Side-chain changes in a minibinder against an Oceanibaculum PAS domain-containing protein

The target is a PAS domain-containing protein from Oceanibaculum, possibly represented here by a single domain. Its site comprises the loops and strand near the N-terminus and an adjacent helical face.

Target sequence: MEDDGYIPHEDVELDTEVRLESPRLILLHDLWRGKCRDGHLPARRDFDPPEMKEVLGAIFLTEYVPELDDFRYTLIGTEIVKWVGVDNTGRLVGELFGEHGRSFYRLVRTSGKPARIHGTVHWRDKRHVRFELLALPLADDGVTVDRIMGATIYWLESFA

Starting binder, 88 residues: MVKIKYANPNGYELSEEDLKLIKKVLEDHPDAEVIVYKDFVSLQFKDPNPKLSEKLKKFLKENLIFAFKIKKKGKPGILFMVKLKELR

In silico complex, binder last:
């Protein structure tokens, strides 16, 4: 391998066409789309826990931190914590996932559009775990993305 | 014939200098797609391992934020997320 500067992670793939496979992510994406009005993005306050019940345990929420151009987790669902093994609420995306994670969330924020990323988990002890992540931009004023909400679905890779 | 698209039609437009720069560094890559965002530009290729010109390699060495493996309409490719001087 030459310089890693322009060689992407082999185990992870970005999908800006958001061709979701997980039913719970499709549900969350449809909910988000239904709250977009006249080209405006939904705010965090537009989402009620009861309507999110089926996906709630897989939900995460981040806030944009302008001075770092990074994102801090403000909520991480219990399913994510169980798969990851630690509750990273309060931590920065850049601290946890490096430039890959920070750049992905920056792309979502700047585009103002959902994105999907999927692949194999890069955690040391969980290389047989696959994931599908949906990231959704939120804006309190309908325009300036200030949070990213999403969900991550994990499963064990099938060898059959 | 590099295609240049804007992610937000009412958003940021490239300066004349940055537009000329993008077209020059991609002159040997007519099938690349350029998408302009407020804070960066994406250079997308349908080949996940494109043979990059020396001009593009030098440009990426100086301006690359990150590279993503992508899939578009079921076909693999690569996205280079780059910064430009105009976006400072």
């Amino acid at each position: 391998m030459e310089d890693d500067g322009y060689i992407p992670h082999e185990d992870v793939e970005l999908d800006t066409e958001v061709r979701l496979e997980s039913p719970r992510l499709i549900l969350l994406h449809d909910l988000w789309r239904g709250k977009c009005r006249d080209g405006h993005l939904p705010a965090r306050r537009d989402f009620d826990p009861p309507e999110m019940k089926e996906v709630l345990g897989a939900i995460f929420l981040t806030e944009y931190v302008p001075e770092l151009d990074d994102f801090r987790y403000t909520l991480i669902g219990t399913e994510i914590v169980k798969w990851v093994g630690v509750d990273n609420t309060g931590r920065l995306v850049g601290e946890l996932f490096g430039e890959h994670g920070r750049s992905f969330y920056r792309l979502v924020r700047t585009s103002g559009k959902p994105a999907r990323i999927h692949g194999t988990v890069h955690w040391r002890d969980k290389r047989h775990v696959r994931f599908e992540l949906l990231a959704l931009p939120l804006a309190d004023d309908g325009v300036t993305v200030d949070r990213i909400m999403g969900a991550t679905i994990y499963w064990l890779e099938s060898f059959a | 014939m590099v295609k240049i698209k804007y992610a937000n039609p009412n958003g940021y437009e490239l300066s004349e200098e940055d537009l000329k720069l993008i077209k020059k560094v991609l002159e040997d890559h007519p099938d690349a797609e350029v998408i302009v965002y407020k804070d960066f530009v994406s250079l997308q290729f349908k080949d996940p391992n494109p043979k990059l010109s020396e001009k593009l390699k030098k440009f990426l060495k100086e301006n690359l934020i990150f590279a993503f493996k992508i899939k578009k309409k079921g076909k693999p490719g690569i996205l280079f997320m780059v910064k430009l001087k105009e976006l400072r």

All structures and binding effects described here come from computation, not laboratory measurement. Changes are always in the binder, and each candidate is compared with the reference, the best design up to that point.

Changing leucine 64 to alanine, lysine 73 to alanine and phenylalanine 80 to tryptophan is predicted to disfavor complex formation. In its loop, Ala64 only grazes target Tyr6, against which leucine packed. Ala73 keeps the backbone hydrogen bond to target Glu17, and Trp80, on strand 5, adds one to the Tyr6 backbone. Lost leucine packing may contribute, but the effects cannot be separated. The starting design remains the reference.

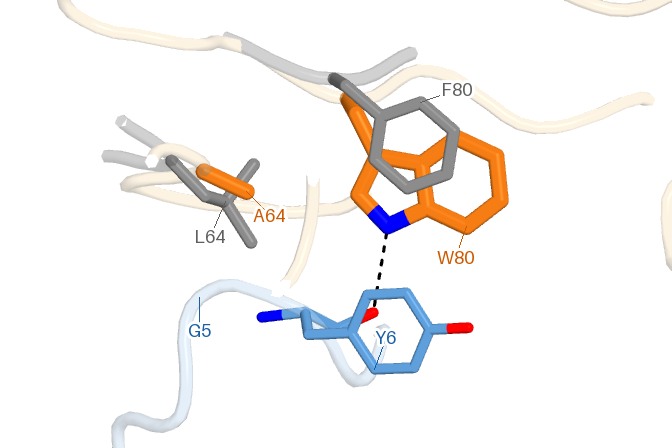
Phenylalanine 80 to tryptophan and leucine 64 to alanine near target Gly5 and Tyr6, with old side chains gray, new ones orange and target residues blue. Here and below, any dashes link polar atoms that lie close in one sampled model; some don't hold up in repeat predictions, and the text doesn't count them.

When phenylalanine 66 to serine and isoleucine 70 to threonine are introduced on strand 4, the modelled complex is tighter. Phe66 packed against target Glu99, His100 and Ser103, which serine scarcely reaches, while Thr70 retains contact with target Leu14. That polar patch may suit a small hydroxyl better than a bulky ring. Both changes enter the reference.

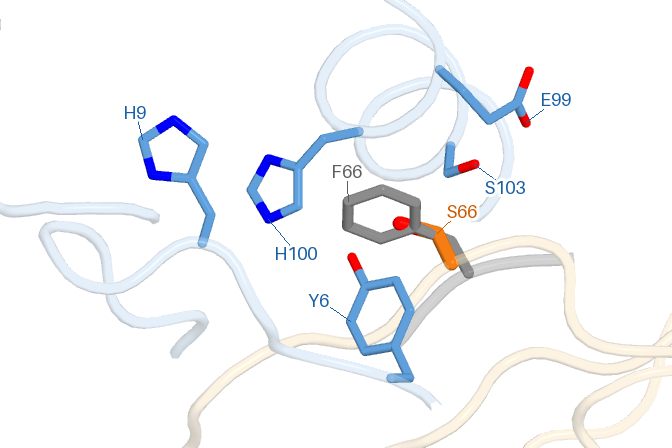
Phenylalanine 66 to serine near target Glu99, His100 and Ser103.

With leucine 64 to alanine and lysine 73 to alanine applied to this reference, predicted binding is roughly maintained. Ala64 packs against target Gly5 and Tyr6, and binder Ser66 and Ala67 gain backbone hydrogen bonds to Gly5. The bond to target Glu17 persists, as expected of a main-chain interaction. Neither change is kept.

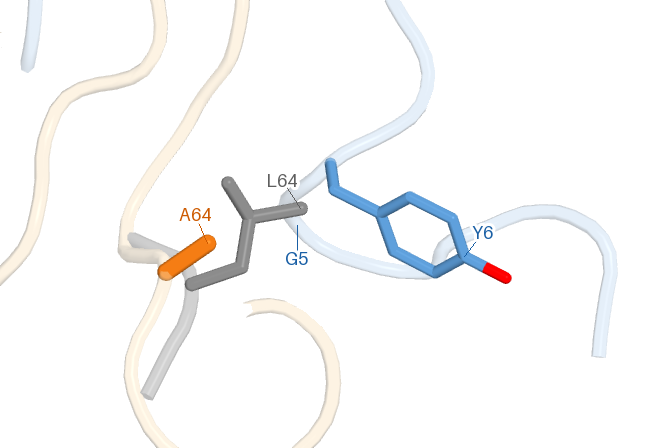
Leucine 64 to alanine beside target Gly5 and Tyr6.

Changing alanine 32 to valine, serine 42 to valine and phenylalanine 80 to tryptophan likely favors complex formation in the model. Loop position 32 stays off the interface, and Val42, on strand 3, just brushes target Leu107. Phe80 has no steady contact in the reference, whereas tryptophan packs against target Tyr6 and hydrogen-bonds to its backbone, as an indole NH can. This plausibly helps, although it is not isolated. All three are carried forward.

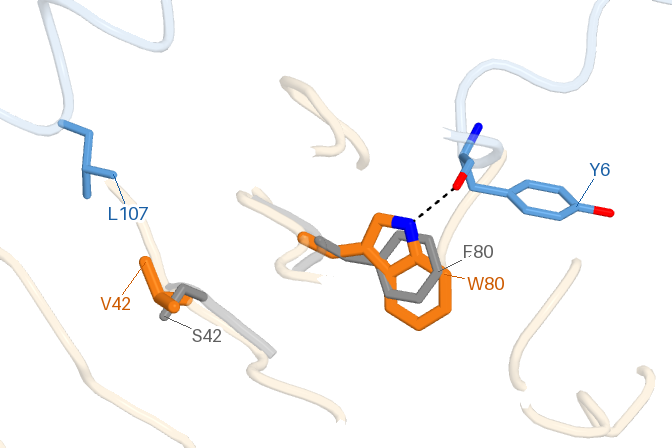
Phenylalanine 80 to tryptophan and serine 42 to valine, with target Tyr6 and Leu107.

When phenylalanine 40 to isoleucine, leucine 64 to methionine and lysine 69 to arginine are introduced, the computed complex is much weaker. On strand 3, Ile40 keeps phenylalanine's contact with target Arg106 but loses Leu107 and Thr110. Met64 holds target Tyr6 but not Gly5. Arg69 gains a salt bridge to target Glu10, yet its strand 4 neighbors lose packing, which may outweigh the charge pair. The reference stands.

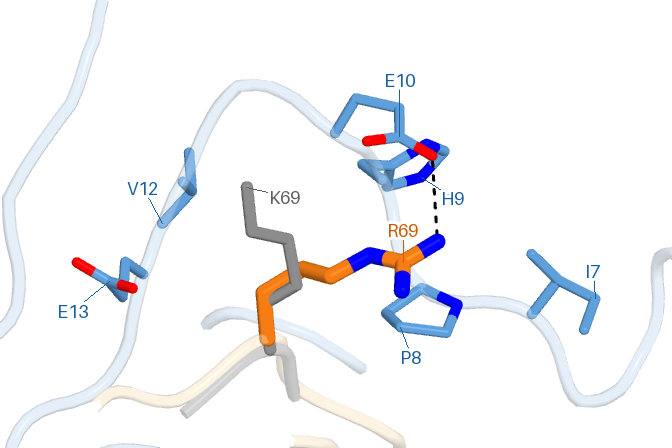
Lysine 69 to arginine near target Pro8 and Glu10.

With threonine 70 to lysine and methionine 81 to asparagine applied, predicted binding is sharply reduced, and no reliable complex emerges. Thr70 lay against target Leu14, and Met81, on strand 5, against Ser103 and Leu107. A charge and a short amide are probably poor partners for these leucines. Both are discarded.

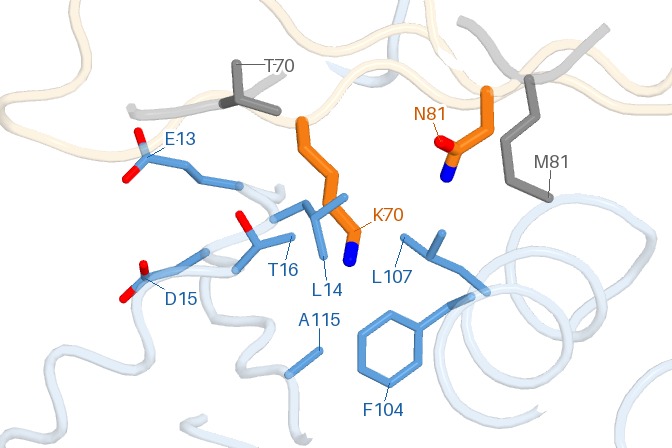
Threonine 70 to lysine and methionine 81 to asparagine, overlaid on the reference pose near target Leu14 and Leu107.

Changing alanine 7 to glycine and phenylalanine 40 to leucine is predicted to favor complex formation. Loop position 7 has no steady target contact before or after. Leu40 gives up target Arg106 and Leu107 but, unlike isoleucine earlier, retains Thr110. Binder Asn8 and Asp39 gain hydrogen bonds to Thr110, and binder Leu79 reaches target Leu14. A more flexible loop or a smaller side chain may allow closer seating. Both changes join the reference.

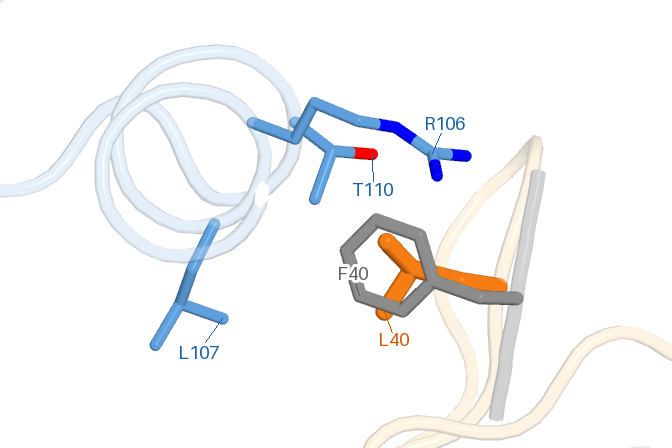
Phenylalanine 40 to leucine beside target Arg106, Leu107 and Thr110.

When alanine 67 to methionine and phenylalanine 68 to threonine are introduced on strand 4, the modelled complex is far weaker, with no dependable arrangement. Ala67 rested against target Tyr6 and Pro8, where methionine may not fit. Phe68 occupied a largely hydrophobic pocket of target Leu14, His100, Ser103, Phe104 and Ile117, which threonine probably cannot fill. Neither is retained.

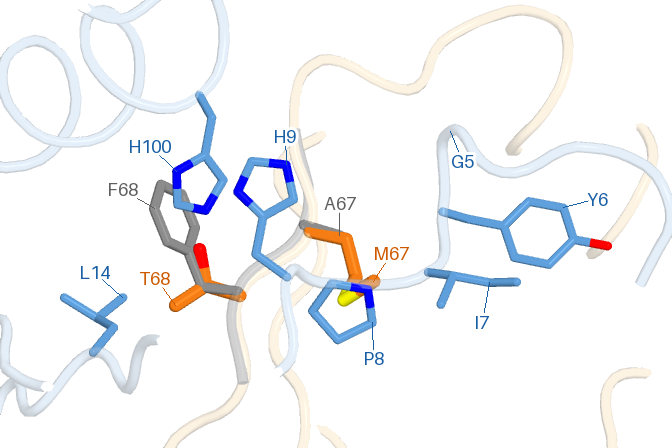
Phenylalanine 68 to threonine and alanine 67 to methionine, overlaid on the reference pose near target Tyr6, Pro8, Leu14 and His100.

With alanine 67 to aspartate, phenylalanine 68 to tyrosine and methionine 81 to leucine applied, predicted binding drops steeply and placement becomes uncertain. Aspartate would press a charge against target Tyr6 and Pro8, tyrosine would bring a hydroxyl into the pocket, and branched leucine might fit less well against target Leu107. Any could be responsible, and none is kept.

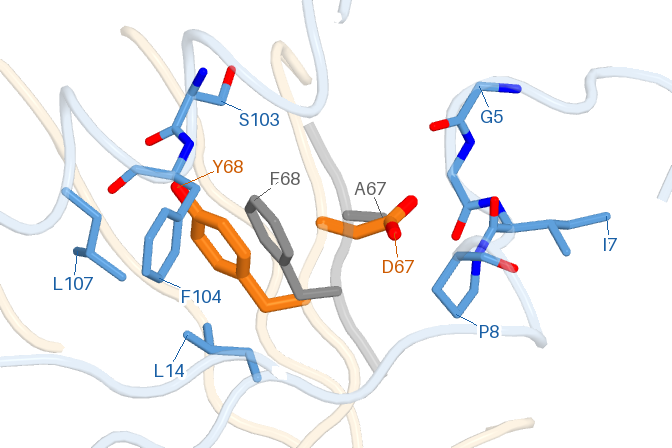
Phenylalanine 68 to tyrosine and alanine 67 to aspartate, overlaid on the reference pose near target Tyr6, Pro8, Leu14 and Phe104.

Changing isoleucine 65 to histidine, leucine 79 to phenylalanine and tryptophan 80 to tyrosine is predicted to strongly disfavor complex formation, leaving no credible pose. These strand residues contacted target Arg106, Leu14 and Tyr6, respectively. The new rings may crowd the first two, and tyrosine may not reproduce the tryptophan hydrogen bond. The reference is unchanged.

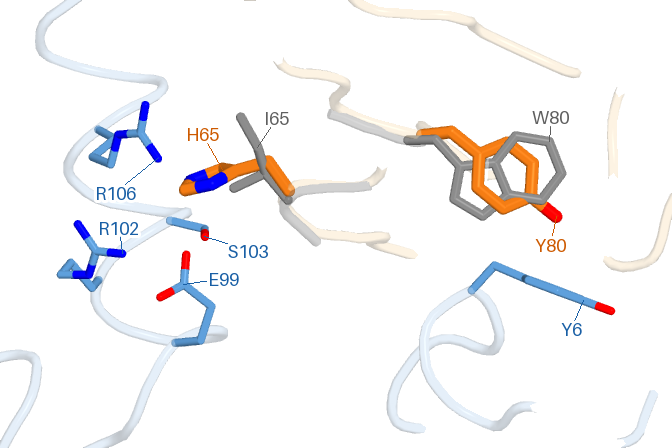
Isoleucine 65 to histidine and tryptophan 80 to tyrosine, overlaid on the reference pose near target Arg106 and Tyr6.

When asparagine 8 to glutamine, leucine 60 to histidine and phenylalanine 68 to glycine are introduced, the computed complex is much weaker and poorly defined. Asn8 hydrogen-bonded to the backbone of target Thr110, and Leu60, on helix 2, packed against target Tyr6. Glycine would leave the pocket empty, perhaps the greatest cost. The candidate is dropped.

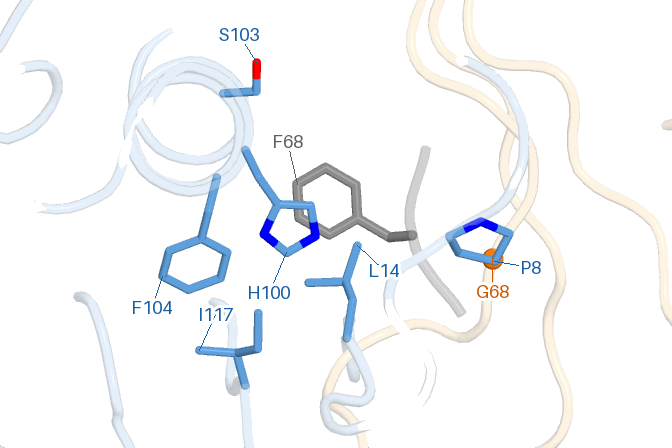
Phenylalanine 68 to glycine, overlaid on the reference pose among target Leu14, His100, Phe104 and Ile117.

With serine 66 to threonine and phenylalanine 68 to lysine applied, predicted binding is greatly reduced, without a trustworthy pose. Ser66 only skimmed the target, so the likelier cause is a charge replacing the ring beside target Leu14, Phe104 and Ile117. Neither change is adopted.

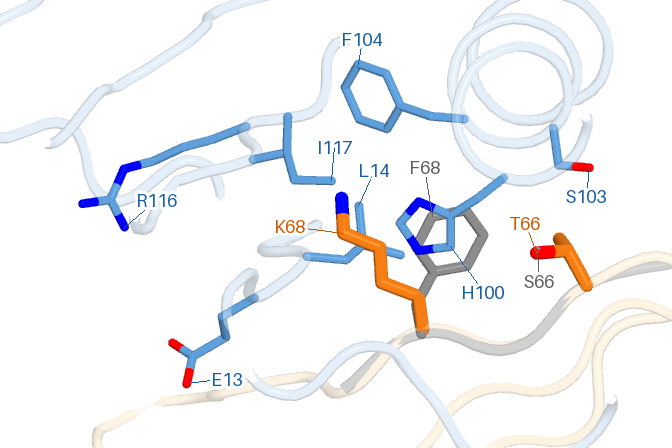
Phenylalanine 68 to lysine and serine 66 to threonine, overlaid on the reference pose near target Leu14, His100, Phe104 and Ile117.

Changing tyrosine 37 to asparagine, lysine 69 to arginine and leucine 79 to tyrosine heavily disfavors complex formation in the model, and the binder cannot be placed reliably. Tyr37, on strand 2, covered target Thr110 and Ser111, which asparagine may be too small to do. Lys69 paired backbones with target Leu14, and Leu79 packed against it, so bulkier replacements may disturb that junction. The reference stays.

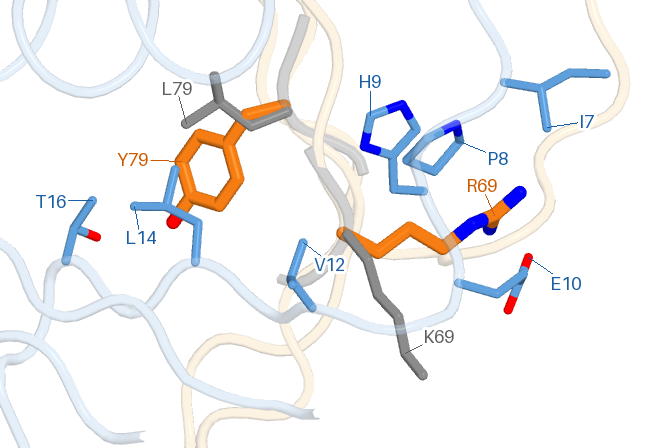
Lysine 69 to arginine and leucine 79 to tyrosine, overlaid on the reference pose near target Pro8, Glu10 and Leu14.

When valine 42 to phenylalanine, lysine 61 to glutamine and serine 66 to alanine are introduced, the predicted complex is far weaker, with no settled geometry. Lys61, on helix 2, packed against target Tyr6 and formed a salt bridge with Glu2 that neutral glutamine cannot make. The other positions made only glancing contact, although Phe42 could crowd the binder's own sheet. All are set aside.

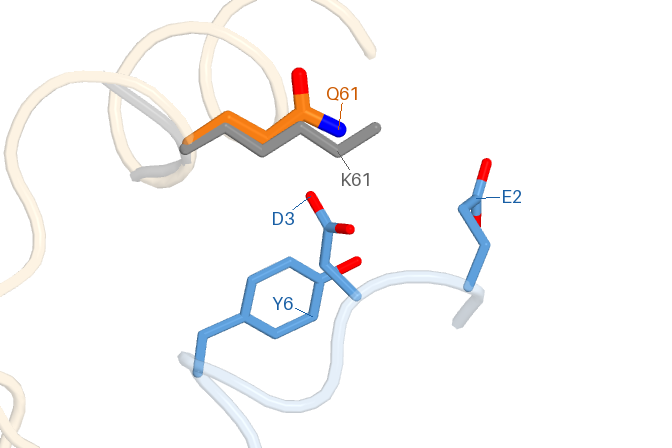
Lysine 61 to glutamine, overlaid on the reference pose near target Glu2, Asp3 and Tyr6.

With phenylalanine 68 to leucine and methionine 81 to phenylalanine applied, predicted binding is much reduced. The binder shifts: Leu68 leaves the pocket and grazes a patch around target Ile59 and Ile76, while Phe81 meets target Pro49 and Leu56. Hydrogen bonds to target Thr110 disappear. Hydrophobicity alone appears insufficient at these positions, and neither change is kept.

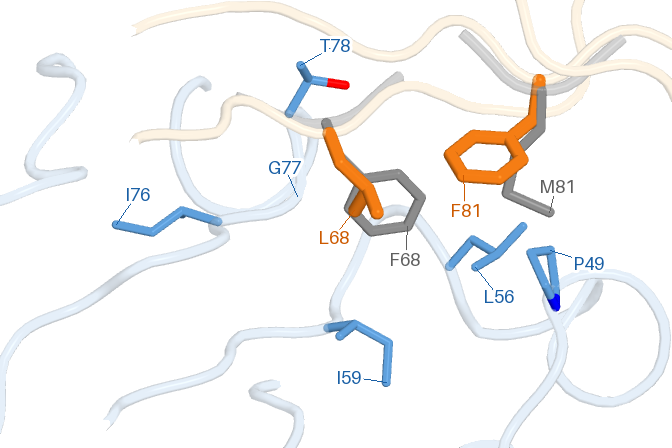
Phenylalanine 68 to leucine and methionine 81 to phenylalanine near target Pro49, Leu56, Ile59 and Ile76, with the old binder overlaid on the new pose.

Changing tyrosine 37 to aspartate and lysine 61 to arginine is predicted to strongly disfavor complex formation. Asp37 hydrogen-bonds to target Thr110 but loses Ser111, and binder Asn8 and Asp39 lose their bonds to Thr110. Arg61 preserves the charge yet holds neither target Glu2 nor Tyr6. The new bond apparently cannot offset these losses, and the reference stands.

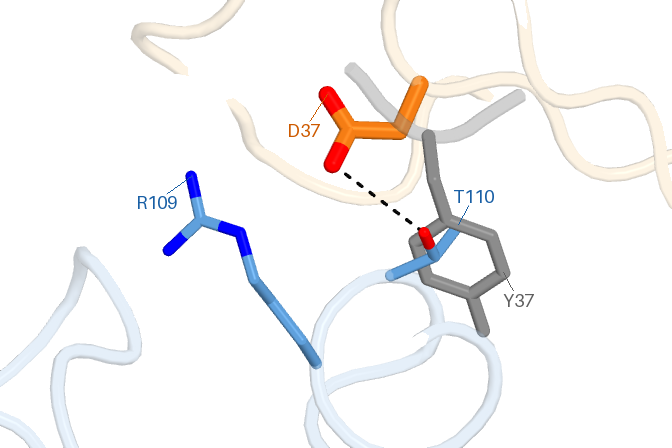
Tyrosine 37 to aspartate near target Arg109 and Thr110, with the old binder overlaid on the new pose.

When leucine 40 to glutamine, leucine 64 to phenylalanine and lysine 73 to valine are introduced, the modelled complex is far weaker and lacks a reliable pose. Glutamine replaces nonpolar packing against target Thr110, phenylalanine may crowd target Gly5 and Tyr6, and valine may strain the loop bonded to target Glu17. None is carried forward.

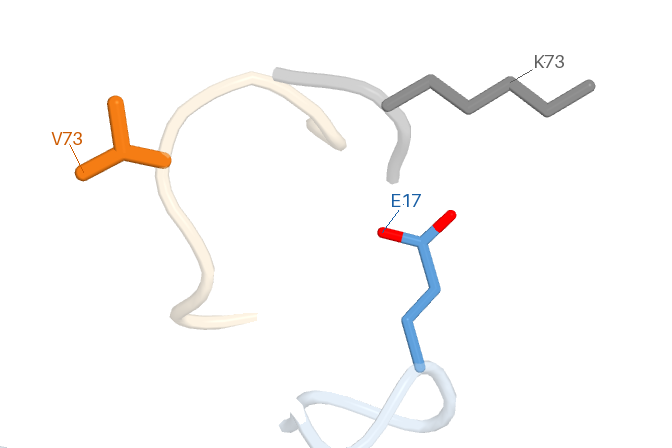
Lysine 73 to valine, overlaid on the reference pose beside target Glu17.

The best design carries Gly7, Val32, Leu40, Val42, Ser66, Thr70 and Trp80. Its interface is modelled confidently, and its predicted binding is far better than that of the starting design.

Final sequence: MVKIKYGNPNGYELSEEDLKLIKKVLEDHPDVEVIVYKDLVVLQFKDPNPKLSEKLKKFLKENLISAFKTKKKGKPGILWMVKLKELR

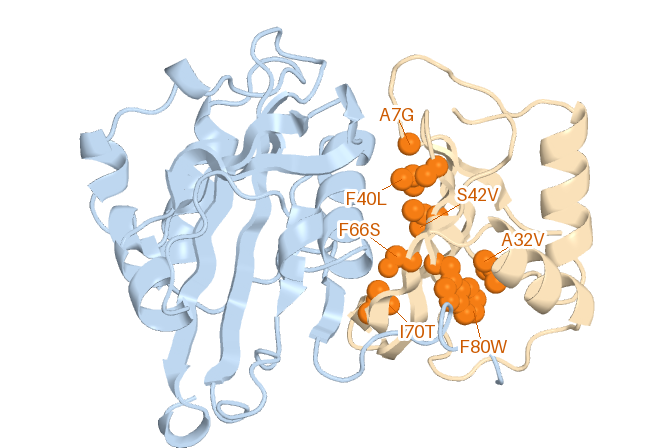
The final complex, with the target pale blue, the binder pale orange and side chains differing from the start as orange spheres.

The predictions favor a binder whose strand 4 pairs with target Leu14 through the Lys69 backbone and places Phe68 between Leu14 and the helical face. Every replacement of Phe68 fares far worse, although each comes with other changes. Target Tyr6 is best surrounded by binder Trp80, Leu60, Lys61 and a small Ala67, with Lys61 also reaching target Glu2. Target Thr110 favors packing from binder Tyr37 and Leu40 and hydrogen bonds from Asn8 and Asp39. The models also prefer a small polar residue at binder position 66, an uncharged one at 70, leucine at 79 and methionine at 81. They argue against charges at binder positions 67, 68 and 70, added bulk at 67 and 79, and arginine at 61 or 69, though these preferences are all inferred from combined changes.